# Designing a nanobody against FabZ

The target is 3-hydroxyacyl-[acyl-carrier-protein] dehydratase FabZ from Planctomycetia.

Target sequence: MKFSLIDQISEIHPGERISAIKCLSLAEEYLQDHFPRFPVMPGVLMLEAMTQTGAWLVRVTNNFSHSLTVLKEARNVKYGNFVEPGEMLIVKAELVKMDGNLASLKVSGELAGNVAVSSRIVLESYNSSGTDEPNITDQNAIRQLKQQYELLYRQHSAV

Starting nanobody, numbered sequentially along the chain: EVQLQASGGGFVQPGGSLRLSCAASGATFNVYAKGWFRQAPGKEREFVSAIGSGSNPKHYYADSVKGRFTISRDNSKNTVYLQMNSLRAEDTATYYCAWVGLSLSLEDIIYWGQGTQVTVSS

A model of the two together, with the target as the first chain:
């Protein structure tokens, strides 16, 4: 099971851009196992947070047409600063172009208005069926993605 | 290929100062955070200091050097510095600069530079 690194989608404009929130907690498992003196968010997980955020923009833009959206390429990755427990990383993605099932995005993570990480990424959308037609397994996965999206993007309060 | 060259080591008396430099070739200087590590004879290589690569960078220091050492950088020269003040015999080691990307641990170092010797002795 893959964990969501983002905690909330704060804003989304299909076909254009998304903004999301990652709050770093000292209780996060990767900080406790591998970093005893200086608990900082690893750069690869910053890239993963940007990838997950971009994937939500792609899924919403495509109306959840595919069950899988994966990182195909990351280039010009810049690790501008460290992120510590108690800090909030604002993760942004902008859609640059769509070319079939490939999406090119500008992605960044910001800390208090300053860029902590940035990249250009390419995401590929596909189905486990191997075609653009989702099979039953794909349809079940898409349903789960839609449920997860509703947890992350709450447009109004619910009790 | 990325090449990191540490320089500025030497012999100094206790209480003295040295400034280490690490110049990088290639296009990776703005990609990664920068770190200094050291290794004394018969000991494991240990963390000394780190600095982020972007604006408003955080600075990190090992407890043993905090208050005495200052890390800095000059992005126009692709160079990171370590100002070492109030040097002690325990600071005697080979000092290495490194680019770090994932964490401040030894297994997450992206590139290592060649070392420069610092010897603190009467």
């Amino acid at each position: 099971m893959k964990f969501s690194l983002i905690d909330q989608i704060s804003e989304i404009h299909p076909g254009e851009r998304i903004s999301a929130i990652k709050c770093l907690s000292l209780a996060e498992e990767y900080l406790q196992d591998h970093f005893p003196r200086f608990p900082v968010m690893p750069g690869v997980l910053m890239l993963e947070a940007m990838t997950q955020t971009g994937a939500w923009l792609v899924r919403v833009t495509n109306n959840f047409s595919h069950s899988l959206t994966v990182l195909k390429e990351a280039r010009n990755v810049k690790y501008g600063n460290f992120v510590e427990p108690g800090e909030m990383l604002i993760v942004k993605a902008e859609l640059v172009k769509m070319d079939g099932n490939l999406a090119s995005l500008k992605v960044s993570g910001e800390l208090a208005g300053n860029v902590a990480v940035s990249s250009r990424i390419v995401l590929e959308s596909y189905n486990s069926s191997g075609t653009d037609e989702p099979n039953i397994t794909d349809q079940n996965a898409i349903r789960q993605l839609k449920q997860q999206y509703e947890l992350l993007y709450r447009q109004h309060s619910a009790v | 290929e990325v090449q990191l060259q540490a320089s500025g080591g030497g012999f100094v008396q206790p209480g003295g100062s040295l400034r280490l430099s690490c110049a990088a070739s290639g296009a990776t200087f703005n990609v990664y955070a920068k770190g200094w590590f050291r290794q004394a004879p018969g000991k494991e290589r240990e963390f000394v200091s780190a600095i982020g690569s972007g604006s408003n960078p955080k600075h990190y220091y090992a407890d043993s050097v905090k208050g005495r050492f200052t890390i800095s950088r000059d992005n126009s020269k692709n160079t990171v510095y370590l100002q070492m003040n109030s040097l002690r015999a325990e600071d005697t080691a080979t000092y290495y600069c490194a680019w770090v990307g994932l964490s401040l641990s030894l297994e997450d170092i992206i590139y290592w530079g060649q070392g420069t010797q610092v010897t603190v002795s009467s």

All structures and binding effects described here come from computation, not from laboratory measurement.

## The loops facing the target's Gly43 and Tyr79

The first mutant changes the binder's tyrosine 32 to aspartate and leucine 102 to serine. Tyr32, in CDR1, rests on the target's Tyr79, while Leu102, in CDR3, lies against the target's Gly43 and shares a backbone hydrogen bond with it. With these mutations, the predicted interaction is essentially undisturbed, and the starting design remains the current lead. Asp32 only grazes the target's Tyr79 and Gly80, but Ser102 bonds to the Gly43 backbone and reaches Tyr79. Nearby hydrogen bonds are both lost and gained, so the changes may cancel.

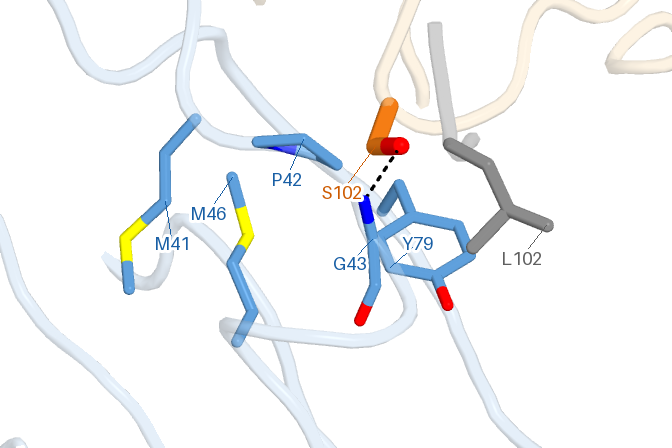
Leucine 102 to serine near the target's Gly43 and Tyr79, with the old binder laid onto the new pose; old side chain gray, new one orange, target residues blue. Each close-up shows one of several predicted models, with close polar atoms joined by dashes; the text counts only contacts that most of the models share.

Next come serine 53 to asparagine and serine 103 to alanine. Ser53, in CDR2, hydrogen-bonds to the backbone of the target's Tyr79 and Gly80, and Ser103 has no stable contact. This variant is predicted to engage the target about as strongly as the current lead and is set aside. Asn53 gives up the Tyr79 bond but keeps the one to Gly80, which needs only main-chain atoms. Ala103 meets the target's Pro42, perhaps offsetting the loss.

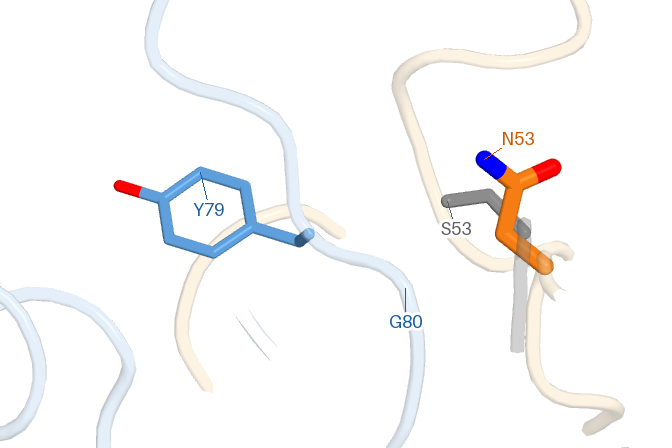
Serine 53 to asparagine beside the target's Tyr79 and Gly80.

We then pair glycine 54 to tyrosine with leucine 102 to isoleucine. The old residues make backbone hydrogen bonds to the target's Gly80 and Gly43, respectively. Together these mutations disfavor modelled binding, and neither is kept. The mutant cannot be placed reliably on the target, so there are no contacts to interpret. A ring replacing glycine or a branch close to the backbone could each disturb a loop.

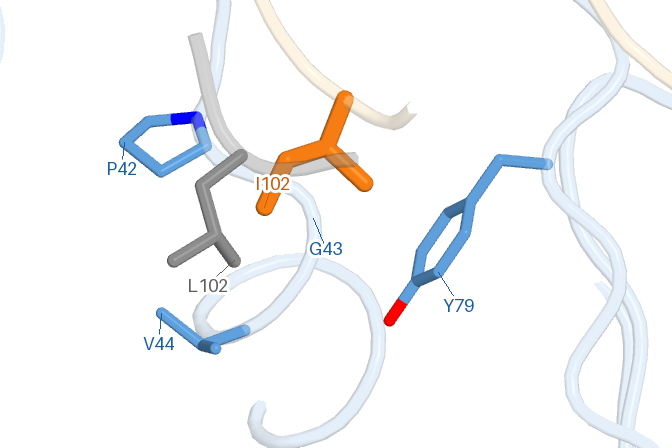
Leucine 102 to isoleucine, with the target's Pro42, Gly43, Val44 and Tyr79.

The following mutant changes phenylalanine 29 to lysine, at a CDR1 position with no lasting hold on the target. The binder is now predicted to bind far more readily, and this becomes the current lead. Lys29 merely brushes the target's Tyr79, but the whole pose shifts. The binder's Tyr32 settles against the target's Gly43 and Met46 and bonds to the Gly43 backbone. Meanwhile, the binder's Val31, Tyr60 and Asp63 lose polar links to the target's Tyr79, Glu84 and Arg37, respectively. The benefit is probably indirect: removing the phenyl ring may let CDR1 seat differently.

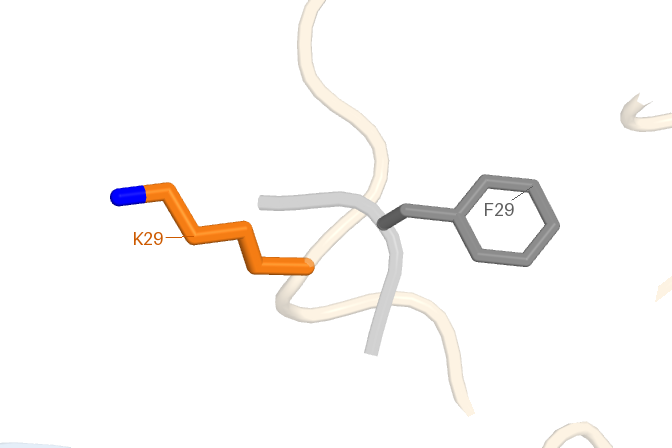
Phenylalanine 29 to lysine, with no target residue near enough to be drawn.

In CDR2, we change glycine 52 to leucine, where the glycine lightly touches the target's Gly80, Asn81 and Phe82. The mutation undermines the predicted interaction and is dropped. Leu52 presses against all of these and Tyr79, and new hydrogen bonds appear elsewhere. However, the binder's Tyr32 leaves the target's Met46 and Phe82, and the binder's Ala50 leaves the target's Phe38. Leucine likely acts as a wedge, making local contact at its neighbors' expense.

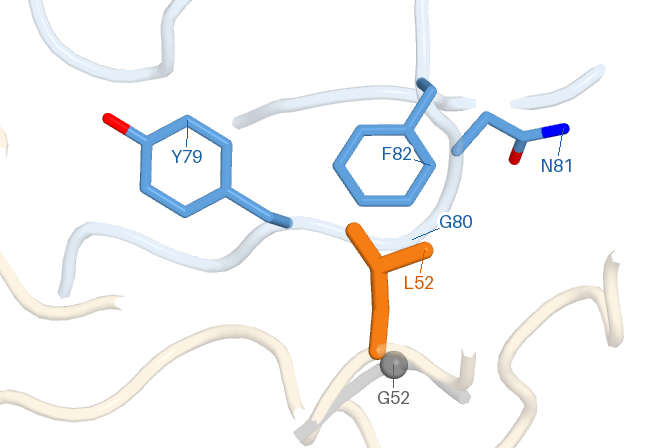
Glycine 52 to leucine by the target's Tyr79 to Phe82, with the old binder laid onto the new pose.

In CDR3, leucine 102 to glutamate comes with aspartate 108 to histidine. Leu102 now covers the target's Gly43, Val44 and Tyr79, while Asp108 sits against Pro42 and hydrogen-bonds to the backbone of Gly43 and Val44. This variant is expected to engage the target less strongly than the current lead, which stays. Neither new residue holds a contact, and the binder's Tyr32 loses its bond to Gly43. The target's Gly43 and Val44 begin a helix, where free amide groups typically welcome a carboxylate. Losing that pairing could hurt, as could putting a charge on Leu102's nonpolar patch.

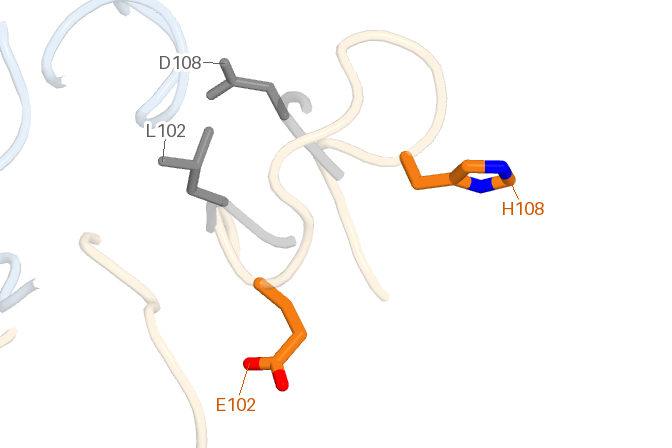
Aspartate 108 to histidine and leucine 102 to glutamate, with the old binder laid onto the new pose and no target residue near enough to be drawn.

Back in CDR1, we change tyrosine 32 to lysine. The tyrosine hydrogen-bonds to the target's His34 and Gly43 backbone and nestles among Gly43, Met46, Tyr79 and Phe82. Lysine here strongly disfavors computed binding and is not kept. No trustworthy pose emerges, but a flexible, charged chain is plausibly a poor substitute for a ring in these surroundings. Aspartate was tolerated earlier, though with a second mutation and before the pose shift gave Tyr32 this larger role.

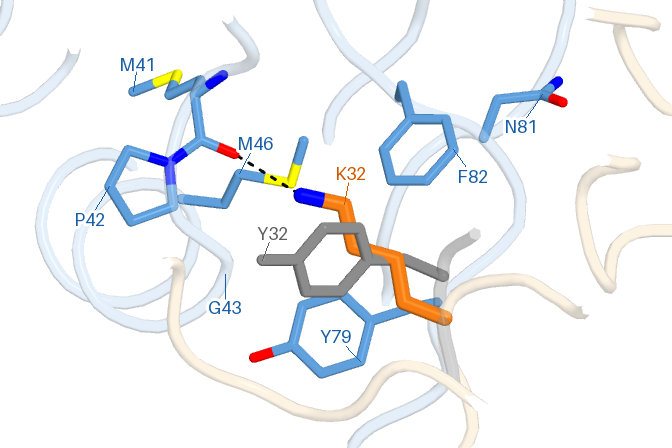
Tyrosine 32 to lysine, with target residues including Gly43, Met46, Tyr79 and Phe82.

## Around the target's Phe35, Pro42 and Gly80

Another CDR3 mutant combines valine 100 to leucine with leucine 104 to glutamate. Val100 touches the target's Phe35, and Leu104 has no steady partner in this pose. Carrying both, the binder is predicted to bind more readily and becomes the current lead. Leu100 spans the target's Phe35 and Phe38, while Glu104 stays free. The binder's Lys29 gains a backbone bond with the target's Tyr79, and Tyr32 loses its bond to Gly43. A longer hydrophobic chain reaching another ring is an attractive explanation, but replacing a possibly exposed leucine may also help, and the pair is not separated.

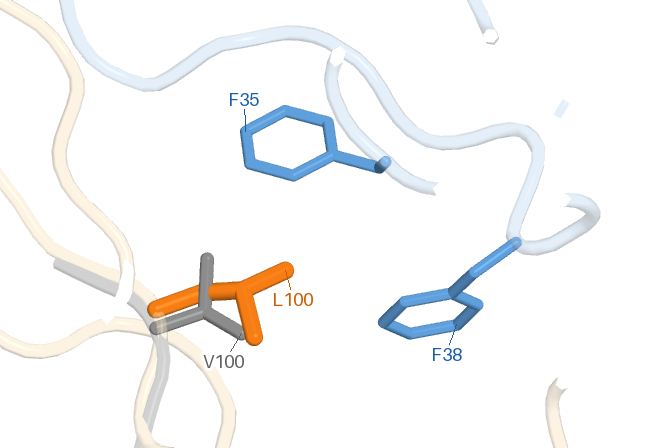
Valine 100 to leucine beside the target's Phe35 and Phe38.

We now take glycine 54 to arginine and isoleucine 109 to leucine. Gly54 makes its backbone bond to the target's Gly80, and Ile109 has no regular contact. These mutations severely undermine the modelled interaction and are discarded. Arg54 keeps the bond and leans on the target's Tyr79 and Gly80, Leu109 remains unengaged, and the binder's Leu106 loses the target's Leu47. That hardly explains so large a drop. Both mutants with a bulky residue at 54 fare worse, suggesting the loop prefers glycine, although each carries another mutation.

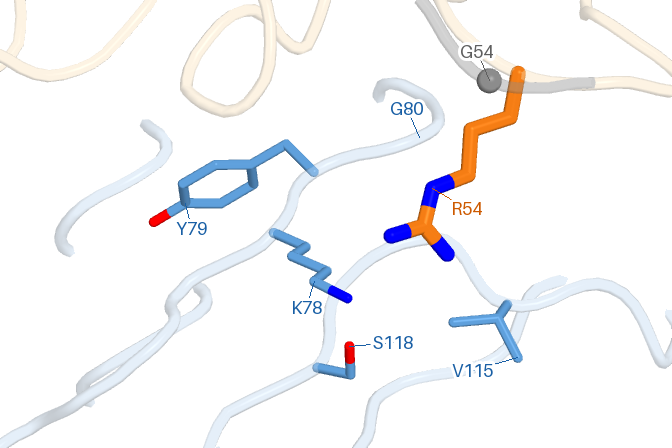
Glycine 54 to arginine near the target's Lys78, Tyr79 and Gly80.

Next is aspartate 108 to glutamate. The aspartate contacts the target's His34, Pro42, Gly43 and Val44, with hydrogen bonds to the Gly43 and Val44 backbone. The glutamate variant is predicted to engage the target more strongly than the current lead and replaces it. Glu108 keeps those bonds and the Pro42 contact, though it packs less widely. The binder's Tyr32 gains the target's Pro42 and its Phe37 gains the target's Phe35, while Leu106 parts from the target's Leu47. The extra methylene may let the carboxylate hold the helix end while the surrounding rings settle in.

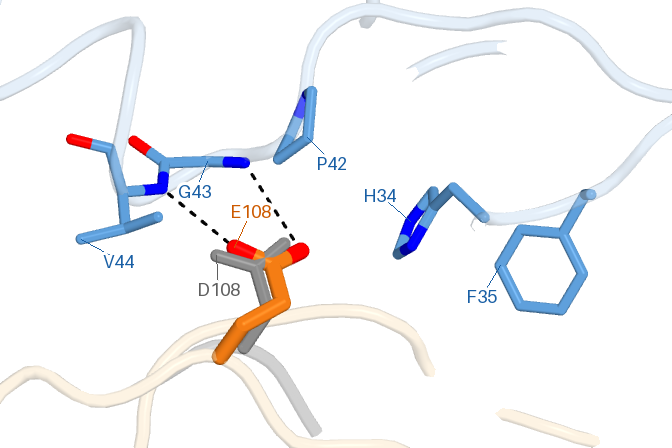
Aspartate 108 to glutamate, with the target's His34, Phe35, Pro42, Gly43 and Val44.

## The binder's face against the target's Phe82

In CDR1, we change alanine 33 to arginine, where the methyl group lies against the target's Phe38 and Phe82. This mutation heavily disfavors predicted binding, so alanine stays. Arg33 stretches along the target's Tyr79, Gly80 and Phe82. Despite some new contacts elsewhere, the binder's Tyr32 loses the target's Pro42, Gly43 and Met46. The space seems suited to a small nonpolar group, with arginine dislodging the neighboring tyrosine.

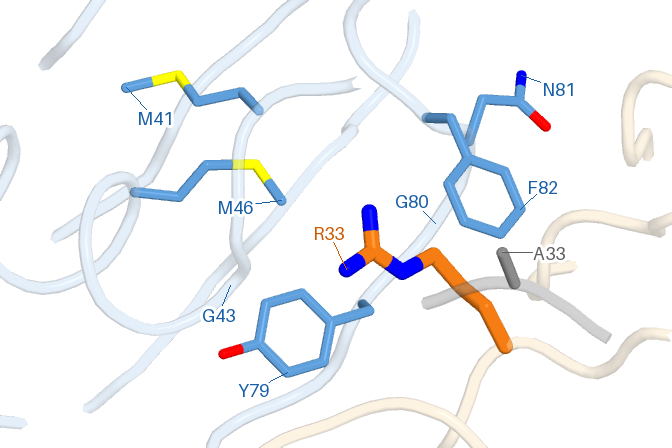
Alanine 33 to arginine, with target residues including Met46, Tyr79, Gly80 and Phe82.

In CDR2, we change lysine 58 to leucine. The lysine runs along the target's Asn81, Phe82 and Glu84, hydrogen-bonds to Asn81 and the Phe82 backbone, and forms salt bridges with Glu84 and Glu87. With leucine, the binder is expected to bind far less readily, and the current lead stands. Leu58 retains the main-chain bond to Asn81 and still touches Asn81 and Phe82. It imitates the lysine's hydrocarbon stem but lacks the charged tip, so the lost salt bridges and Phe82 bond probably account for the drop.

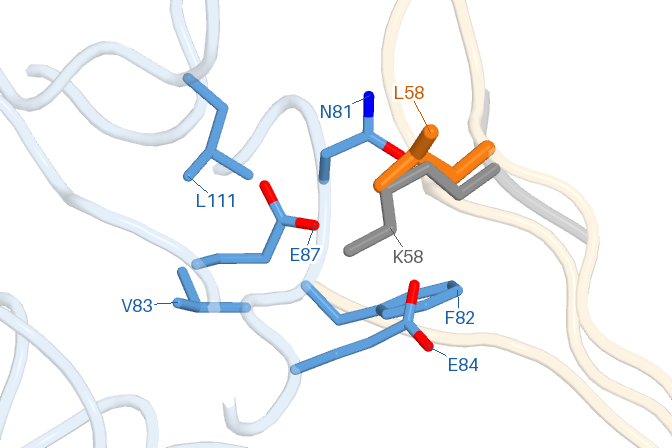
Lysine 58 to leucine, with target residues including Asn81, Phe82, Glu84 and Glu87.

We return to change glycine 52 to alanine, the glycine again just skimming the target's Gly80, Asn81 and Phe82. The mutation leaves the computed interaction about the same and is not adopted. Ala52 fits against Asn81 and Phe82, while the binder's Lys58 stops packing against the target's Glu84. Taken with the leucine result, this suggests room for a methyl group but little to gain from it.

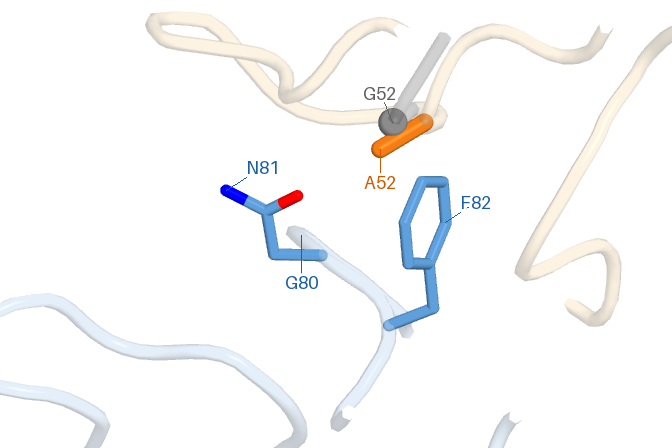
Glycine 52 to alanine beside the target's Gly80, Asn81 and Phe82.

## The target's surface near His34 and Phe35

Here we change tyrosine 32 to isoleucine. In the current lead, the tyrosine hydrogen-bonds to the target's His34 and lies among Pro42, Gly43, Met46 and Tyr79. This variant is predicted to engage the target much less strongly and is dropped. Ile32 contacts only the target's Tyr79 and Phe82, and the binder's Ala33 and Leu100 both lose the target's Phe38. Hydrophobicity alone seems insufficient without tyrosine's reach and hydroxyl.

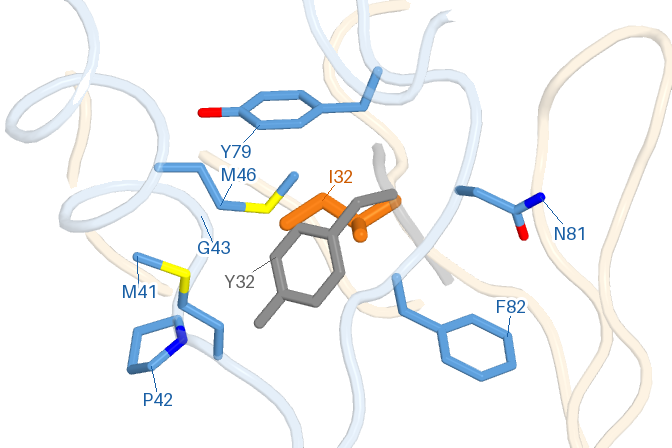
Tyrosine 32 to isoleucine, with target residues including Pro42, Met46, Tyr79 and Phe82.

Another mutant changes tyrosine 32 to serine, replacing the same ring and its bond to the target's His34. Serine sharply disfavors modelled binding and is not kept. Ser32 touches only the target's Tyr79, its hydroxyl presumably too near the backbone to reach His34. With the lysine and isoleucine results, this suggests that the shifted pose needs both a ring to fill the space and a polar group at its far end.

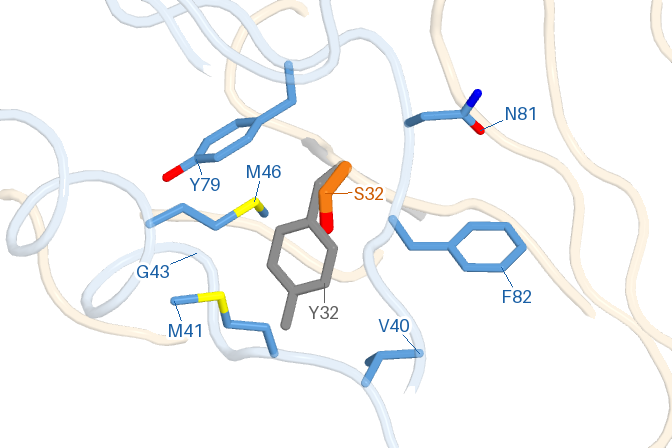
Tyrosine 32 to serine, with target residues including Gly43, Met46 and Tyr79.

In CDR3, we change isoleucine 110 to valine, where the isoleucine rests against the target's Phe35. The binder is predicted to bind much as before, and the current lead is retained. Val110 makes the same contact, so the extra carbon of isoleucine apparently contributes little.

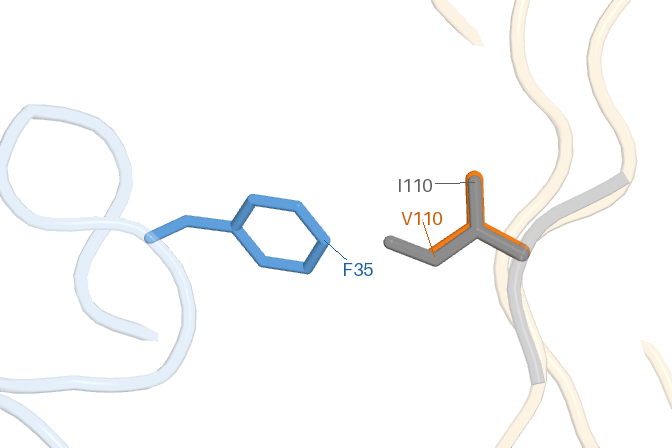
Isoleucine 110 to valine beside the target's Phe35.

## What the target wants from a binder

The best design overall carries phenylalanine 29 to lysine, valine 100 to leucine, leucine 104 to glutamate and aspartate 108 to glutamate. It is predicted to bind far better than the starting nanobody, with a confidently modelled interface.

Final sequence: EVQLQASGGGFVQPGGSLRLSCAASGATKNVYAKGWFRQAPGKEREFVSAIGSGSNPKHYYADSVKGRFTISRDNSKNTVYLQMNSLRAEDTATYYCAWLGLSESLEEIIYWGQGTQVTVSS

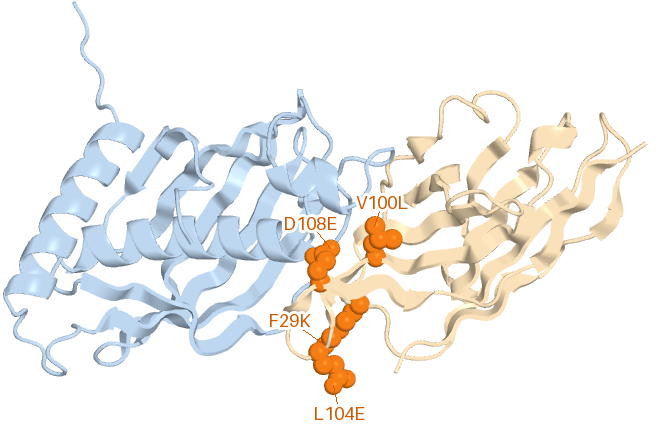
The final complex, with the target pale blue, the binder pale orange and the side chains that differ from the start as orange spheres.

The predictions favor tyrosine at binder position 32, reaching the target's His34 from among Pro42, Gly43, Met46 and Tyr79, in the pose that comes with lysine at 29. They favor lysine at 58 for the target's Glu84 and Glu87, and a carboxylate at 108, preferably glutamate, for the backbone of Gly43 and Val44. Beside it, the binder's Leu102 provides nonpolar cover.

The target's Phe35, Phe38 and Phe82 are best met by hydrophobic or aromatic side chains, supplied by the binder's Ala33, Phe37, Phe47, Ala50, Tyr60, Leu100 and Ile110, with valine also acceptable at 110. CDR2 residues 53, 54 and 56 hold the target's Gly80 and Asn81 through main-chain hydrogen bonds.

The predictions argue against bulk at binder positions 33 and 52, and less certainly at 54, and against giving up the ring at 32 or the charge at 58. A new contact seems worth little if making it pushes Tyr32 out of its seat.